The target is an antibiotic biosynthesis monooxygenase from Leptospira, possibly a single domain of the protein. Its binding site spans a helical face, rich in charged side chains, and the neighbouring strands.

Target sequence: MIVIVSSYKVLEEKIEEFKRVSAEMAKESLETEEGVLRLDVLQGDGDAARFLFIEAYKSEAARKKHLETPQFVSWRRAVPEWFSQGSTSIQYLPIQTDLQK

Starting nanobody: QVQLQESGGGLVQTGGSLRLSCKASGRNISVVAMAWSRQAPGKQREFVASIYVESGNTYYSGSVKGRFTVSRDNAKETVYLQMNDLKPEDSAVYYCAADVDYIEDGLKISGYYWGRGTQVTVSS

The two are predicted to dock like this:
């Protein structure tokens, strides 16, 4: 199991659109991809343009498969045009999580 | 840590062809996906094409489909945009972007990076 934490900042005029398409991508992935264990889409409380995704995958191979799914590819075609700055994702190994119950 | 360099832009006549290239550089990088977008003066930036490195799958906007081809060579860090049957409305600054995996200070990081752009001008 791996965990990815991804940070985004979007243009103010794209905030509502980013929320909608990101939630739709996350929902589709959680429903259809066995290797996707978590895909939380979080918005900054006090900074509406700031977002954090908390992602959990069964393996690195599962993550790579996710990146080529129709819903992710569709999301990835649209959202980079809305970023106000570069984005980064950092990989972690979970020590304690509810996903291991 | 990751830099993208576009090249191959220039002036071309209507109906002509041009090939853009984009090189990703950095320590211990692995390109996951590459995309091309463009921006004409006074217009919004628009998606043009993308390629996924592992699968080789490609995606195109409707305005360029059938005329443009995105490809990757044996050097994984370089991708191309072959532009055929160019039209004046294709005139824009073309930007390369990439999803890149790399290691920094022992951390596995993924990032999305843009290049500085290359100008394509299509004359009547």
């Amino acid at each position: 199991m791996i965990v990815i934490v991804s940070s985004y900042k979007v243009l103010e005029e794209k905030i509502e659109e980013f929320k909608r398409v990101s939630a739709e991508m996350a929902k589709e992935s959680l429903e259809t991809e066995e290797g996707v264990l978590r895909l939380d889409v979080l918005q900054g409380d006090g900074d509406a343009a700031r977002f954090l995704f908390i992602e959990a995958y069964k393996s690195e191979a599962a993550r790579k498969k996710h990146l080529e799914t129709p819903q992710f590819v569709s999301w990835r075609r649209a959202v980079p045009e809305w970023f106000s700055q570069g984005s980064t994702s950092i990989q972690y190994l979970p020590i304690q999580t509810d996903l291991q119950k | 840590q990751v830099q993208l360099q576009e090249s191959g832009g220039g002036l071309v006549q209507t109906g002509g062809s041009l090939r853009l290239s984009c090189k990703a550089s950095g320590r211990n990088i692995s390109v996951v996906a590459m995309a091309w977008s463009r921006q004409a003066p006074g217009k919004q930036r628009e998606f043009v094409a993308s390629i996924y490195v592992e699968s080789g799958n490609t995606y195109y906007s409707g305005s360029v489909k059938g005329r443009f081809t995105v490809s990757r060579d044996n050097a994984k860090e370089t991708v191309y945009l072959q532009m055929n049957d160019l039209k004046p409305e294709d005139s824009a600054v073309y930007y390369c972007a990439a999803d890149v995996d790399y290691i920094e200070d022992g951390l596995k990081i993924s990032g999305y990076y843009w290049g500085r752009g290359t100008q394509v001008t299509v004359s009547s």

Each chain is numbered sequentially, without antibody-specific numbering. All structures and binding effects here come from computation, not from experiment. Every substitution is in the nanobody, and each variant is compared with the parent sequence, the best design up to that point.

Problem: What happens with Y52V/K108M/Y112F, which alters CDR2 and CDR3?

Solution: The variant is far less likely to bind, by the model, and has no reliable pose. In the parent, Y52 rests against target E68 and V73, K108 forms a salt bridge with target E60, and Y112 lies on target R76 and P80. Lost bulk or lost charge could be responsible, but the effects cannot be separated.

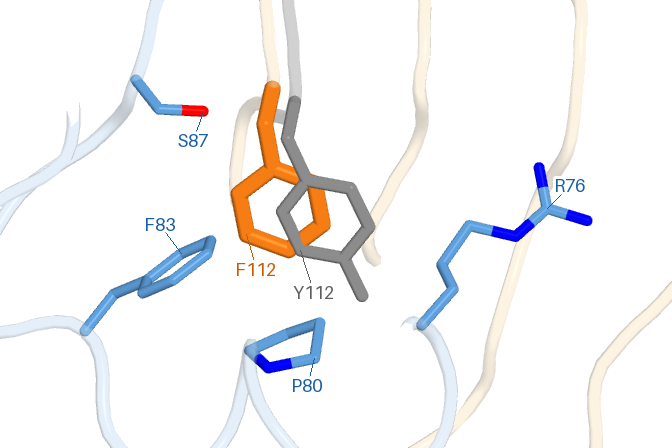
Y112F beside target R76, P80, F83 and S87, with the old side chain gray, the new one orange and target residues blue. In every panel, a dashed line is a polar contact in that particular model; the text goes by what most predictions agree on, which may be fewer bonds.

Problem: How does N28F/I103T/G111A, in CDR1 and CDR3, compare?

Solution: Predicted affinity is essentially unchanged, and the parent stays. Positions 28 and 103 make no lasting target contact before or after, and A111, like the glycine, only grazes target S87. A hydrogen bond from binder S55 to target E68, involving backbone, disappears at little apparent cost.

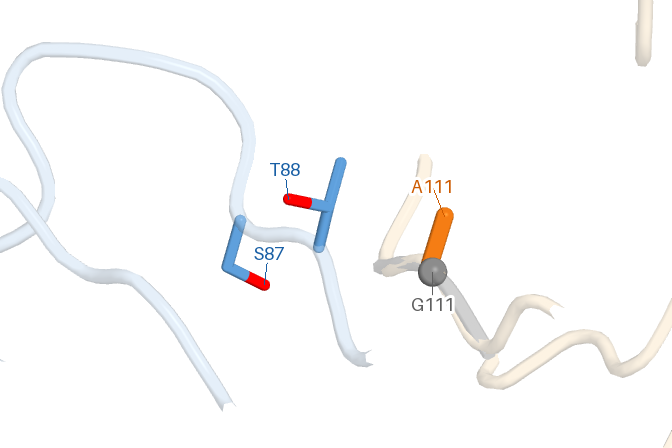
G111A near target S87 and T88.

Problem: What does D101F do in CDR3?

Solution: The modelled interface improves greatly, and this variant becomes the parent sequence. The aspartate's salt bridge with target R63 gives way to a ring that packs against R63, K64 and L67. Arginine and lysine have long hydrocarbon stems, and covering these along with the leucine probably outweighs an exposed ion pair. Binder S37 and the Y60 backbone also gain hydrogen bonds to target E81 and R77, respectively.

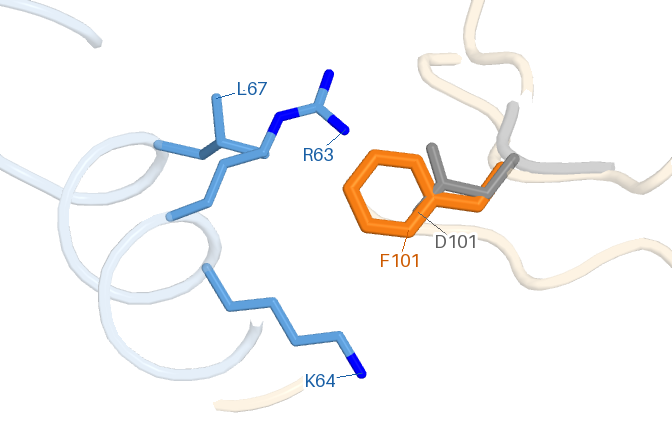
D101F with target R63, K64 and L67.

Problem: Further along CDR3, what follows from S110L?

Solution: This substitution is expected to reduce affinity. Leucine keeps the backbone pairing with target S89 and reaches L67, but gives up serine's hydrogen bond to R63. The bonds from binder S37 and Y60 also vanish, and the added packing apparently does not compensate.

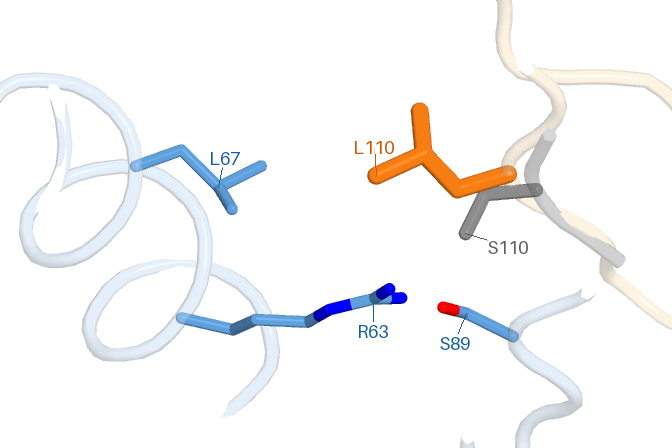
S110L with target R63, L67 and S89.

Problem: How does Y52L fare in CDR2?

Solution: It is predicted to bind more weakly. Tyrosine spans target E68 and V73, whereas leucine reaches only E68, suggesting that the ring's breadth matters.

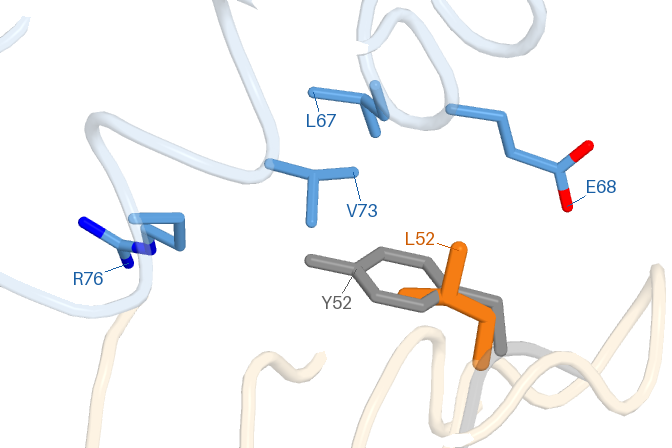
Y52L with target L67, E68, V73 and R76.

Problem: What is the effect of F101L in CDR3?

Solution: The modelled interface deteriorates. Leucine merely brushes target R63, where phenylalanine covers R63, K64 and L67. Being hydrophobic seems insufficient here without a broad, flat surface.

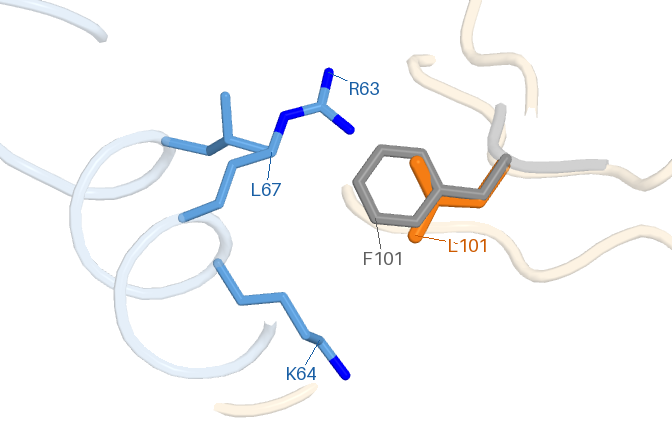
F101L with target R63, K64 and L67.

Problem: And N57M/F101Y/S110G, across CDR2 and CDR3?

Solution: A large loss of affinity is predicted. M57 loses the asparagine's faint contact with target E68. Y101 hydrogen-bonds to target R63 and packs against it, but leaves K64 and L67, while G110 keeps only the backbone pairing with target S89. Reduced coverage of the helix is a plausible cause, though no single substitution can be blamed.

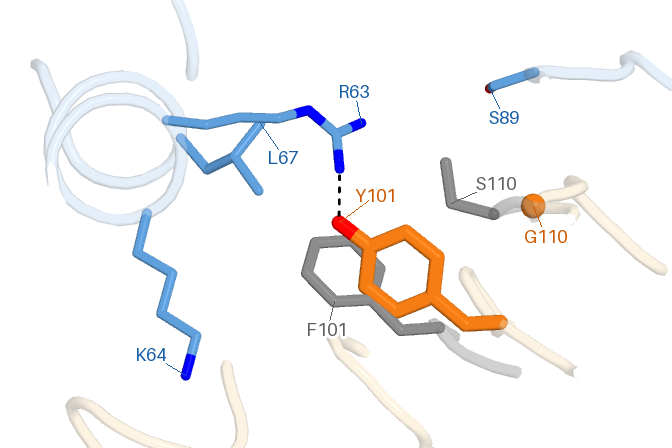
S110G and F101Y with target R63, K64, L67 and S89.

Problem: What does S110N bring to CDR3?

Solution: By the model, this variant is less likely to bind. Asparagine preserves the hydrogen bonds to target R63 and the S89 backbone. Elsewhere, binder E54 gains a salt bridge with target K64, while binder Y60 loses its bond to R77. These contacts do not clearly explain the decline.

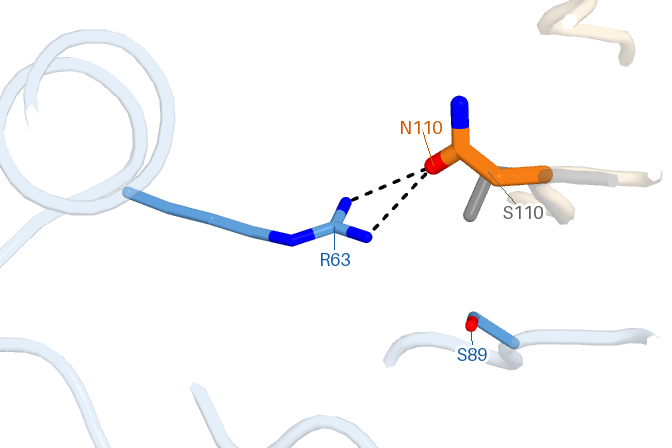
S110N with target R63 and S89.

Problem: In CDR2, how does Y52M compare with the parent?

Solution: Weaker binding is predicted. Methionine leaves target E68 and V73 and only skims L67, and neighbouring binder S55 loses its hydrogen bond to E68. Like leucine, this flexible side chain seems a poor replacement for the ring.

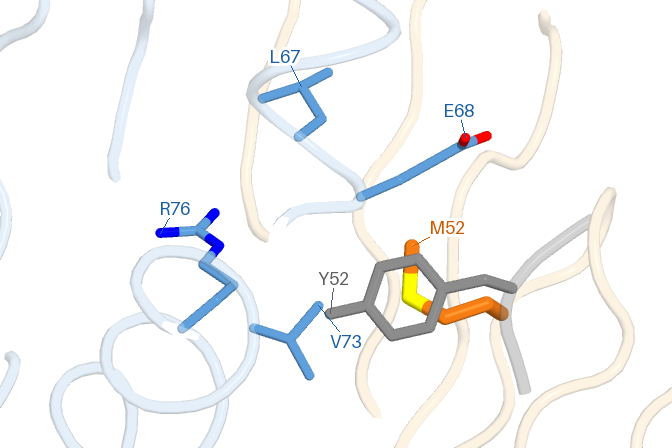
Y52M with target L67, E68, V73 and R76.

Problem: What happens with Y59V, also in CDR2?

Solution: The modelled interface deteriorates sharply. Tyrosine lies against target V73, but valine makes only a glancing contact with R77. It is probably too short to cover that hydrophobic spot.

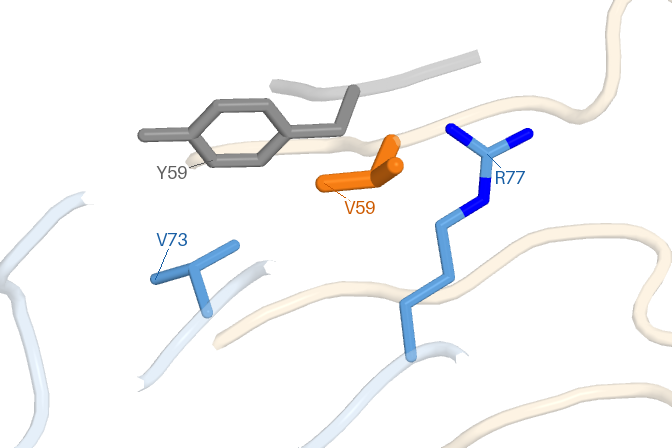
Y59V with target V73 and R77.

Problem: What about Y52D/F101I/Y112V, in CDR2 and CDR3?

Solution: Binding becomes much less likely in the model, which settles on no dependable pose. The rings that covered target E68 and V73, the R63, K64 and L67 patch, and R76 and P80 are all removed together. Aspartate might also repel target E68, but individual contributions are unknown.

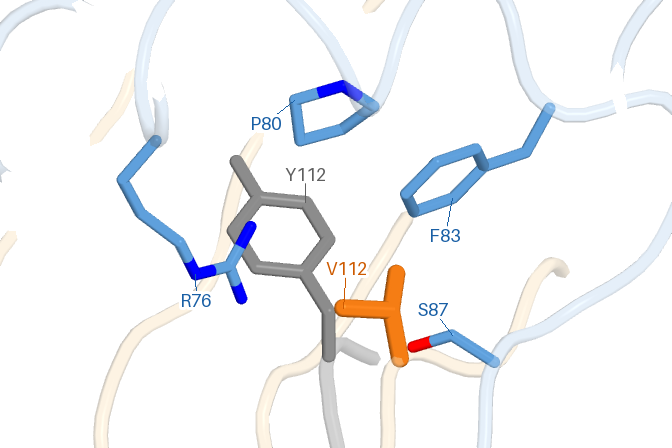
Y112V with target R76, P80, F83 and S87.

Problem: How does CDR3 respond to I109T/G111D/Y112F?

Solution: The combination is expected to reduce affinity. T109, like isoleucine, touches the target strand only lightly. D111 adds a hydrogen bond and packing with target T88, and F112 retains contact with target R76 and P80. Binder Y60 loses its bond to target R77, but the contacts offer no clear cause. An added hydrogen bond is no guarantee of progress.

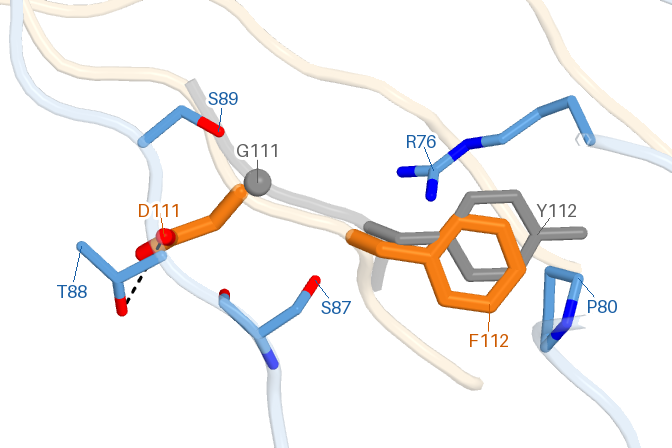
Y112F and G111D with target R76, P80, S87, T88 and S89.

Problem: What does S55W do in CDR2?

Solution: The variant is predicted to bind much more weakly. Serine's hydrogen bond to target E68 is lost, and tryptophan only grazes K64 and E68. Binder Y52 also comes away from E68, suggesting that the bulk disturbs the loop's fit.

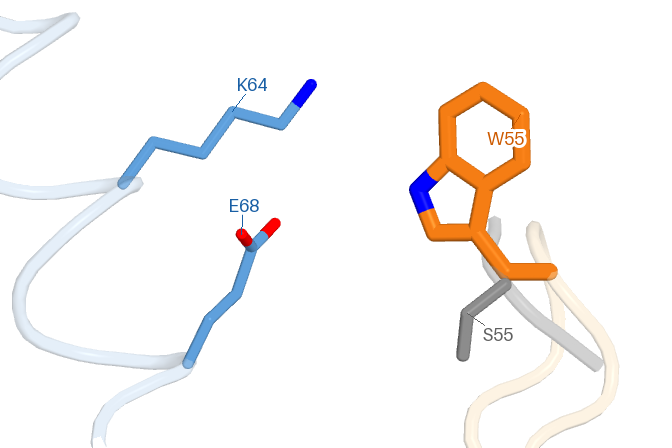
S55W near target K64 and E68, with the old binder superimposed on the new pose.

Problem: What follows from Y112G in CDR3?

Solution: Expected affinity falls steeply. Without a side chain, the position loses its packing on target R76 and P80, keeping just a trace of contact with R76. Binder Y59 also leaves target V73, so the ring may help seat the wider interface.

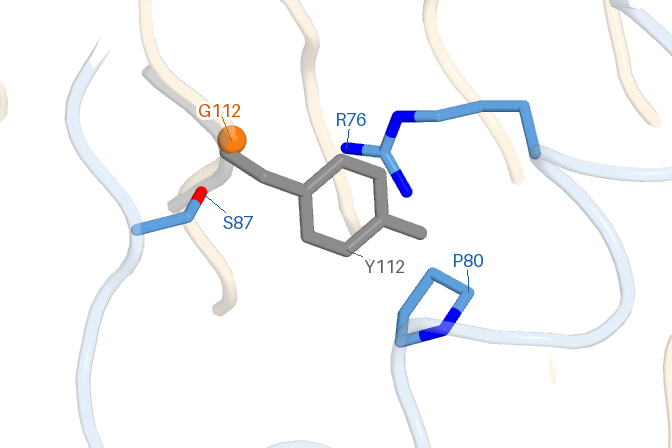
Y112G with target R76, P80 and S87.

Problem: How does S110W fare in CDR3?

Solution: It is predicted to bind more tightly and becomes the parent sequence. Serine's hydrogen bond to target R63 goes, but tryptophan packs against target I4, E60, R63 and K64, hydrogen-bonds to Q91 and keeps the S89 backbone pairing. Its large ring system, with an NH donor, appears to bridge helix and strands as leucine and asparagine cannot. Binder V32 and E54 now engage target K64, and N57 bonds to E68, although bonds to target E81 and the contact of binder Y52 with V73 are lost.

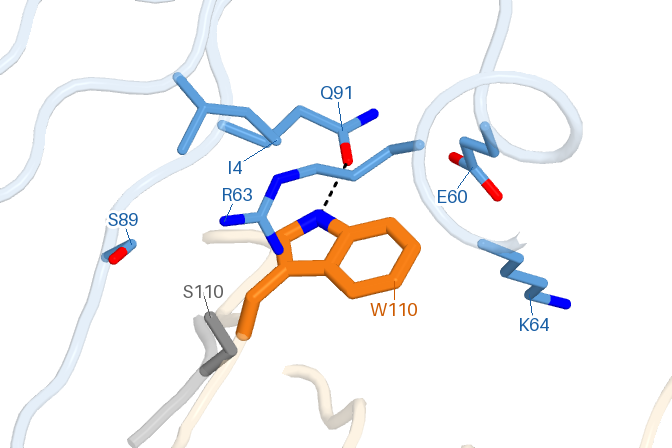
S110W with target I4, E60, R63, K64, S89 and Q91.

Problem: What is the result of V32I/Y52H/S55H, in CDR1 and CDR2?

Solution: The modelled interface deteriorates. V32 had rested on target K64, and Y52 and S55 had engaged target E68, but none of the replacements holds a contact. Binder E54 and N57 lose their bonds too, suggesting that these loops pull away, though which substitution drives this is unresolved.

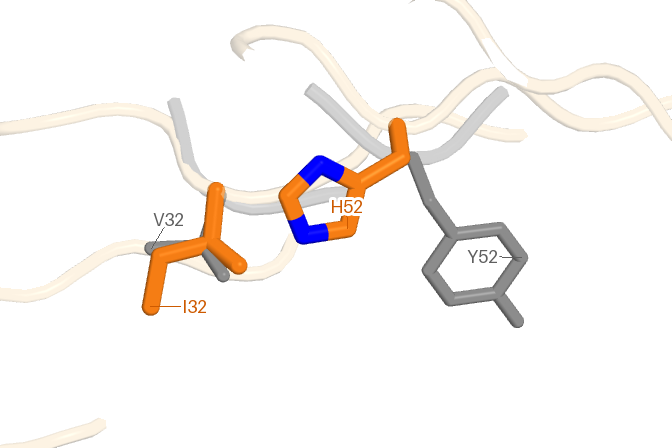
Y52H and V32I, with the old binder superimposed on the new pose and no target residue near enough to draw.

Problem: How does N28F/I109Y/G111S, in CDR1 and CDR3, compare?

Solution: The variant is about as likely to bind, by the model, so the parent stays. Position 28 remains clear of the target, Y109 keeps contact with target I90 but not T88, and S111 is as marginal as the glycine. The pose shifts, trading contacts at target K64 and E68 for others at L67 and E81, apparently evenly.

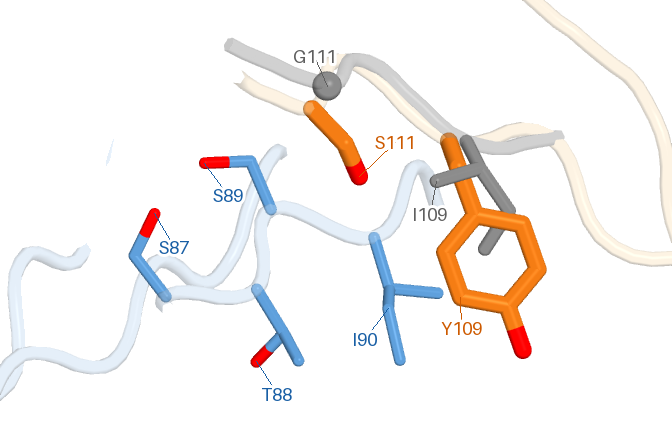
I109Y and G111S with target S87, T88, S89 and I90.

Problem: What does N28F/I29L/M34F do in CDR1?

Solution: These substitutions are expected to enhance affinity and are carried forward. None of the positions holds a target contact before or after, yet binder V32 and W110 gain packing against target L67. The effect may be indirect, through loop shape, and no one substitution can be credited.

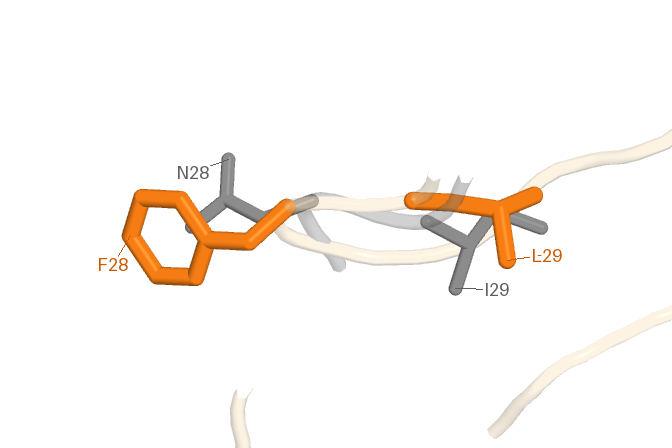
N28F and I29L, with no target residue near enough to draw.

The best design overall combines D101F, S110W and N28F/I29L/M34F. It has a confidently modelled interface and is predicted to bind far more tightly than the starting nanobody.

Final sequence: QVQLQESGGGLVQTGGSLRLSCKASGRFLSVVAFAWSRQAPGKQREFVASIYVESGNTYYSGSVKGRFTVSRDNAKETVYLQMNDLKPEDSAVYYCAADVFYIEDGLKIWGYYWGRGTQVTVSS

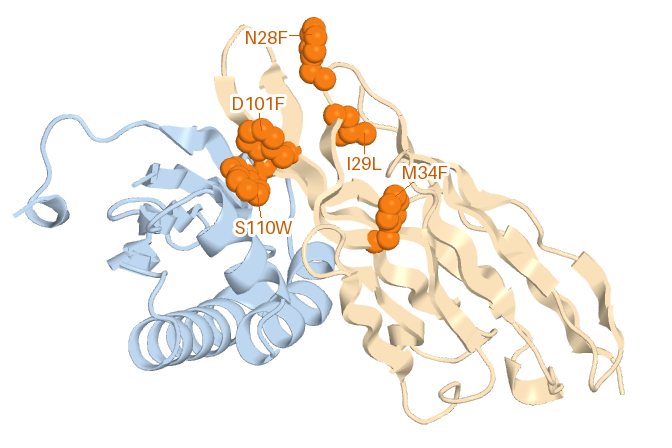
The final complex, with the target pale blue, the binder pale orange and side chains that differ from the start as orange spheres.

The predictions favor broad aromatic side chains against the target helix carrying E60, R63, K64 and L67. Tryptophan suits binder position 110, where it also reaches target I4 and Q91. Phenylalanine suits position 101, although in the final model it rests on target E60 while W110 covers its earlier patch. Tyrosines are favored at binder positions 52 and 59, which finally meet target E68, and at 112, over target R76 and P80.

Around these rings, the models favor keeping a small hydrogen-bonding residue at binder position 55 for target E68. They also retain salt bridges from binder E54, D99 and K108 to target K64, R76 and E60, respectively, and backbone pairing of CDR3 with target S89 and Q91, though these are not tested in isolation. The changes to avoid, by prediction, are trading the rings for smaller or aliphatic side chains, putting bulk at position 55, and using leucine or asparagine at position 110.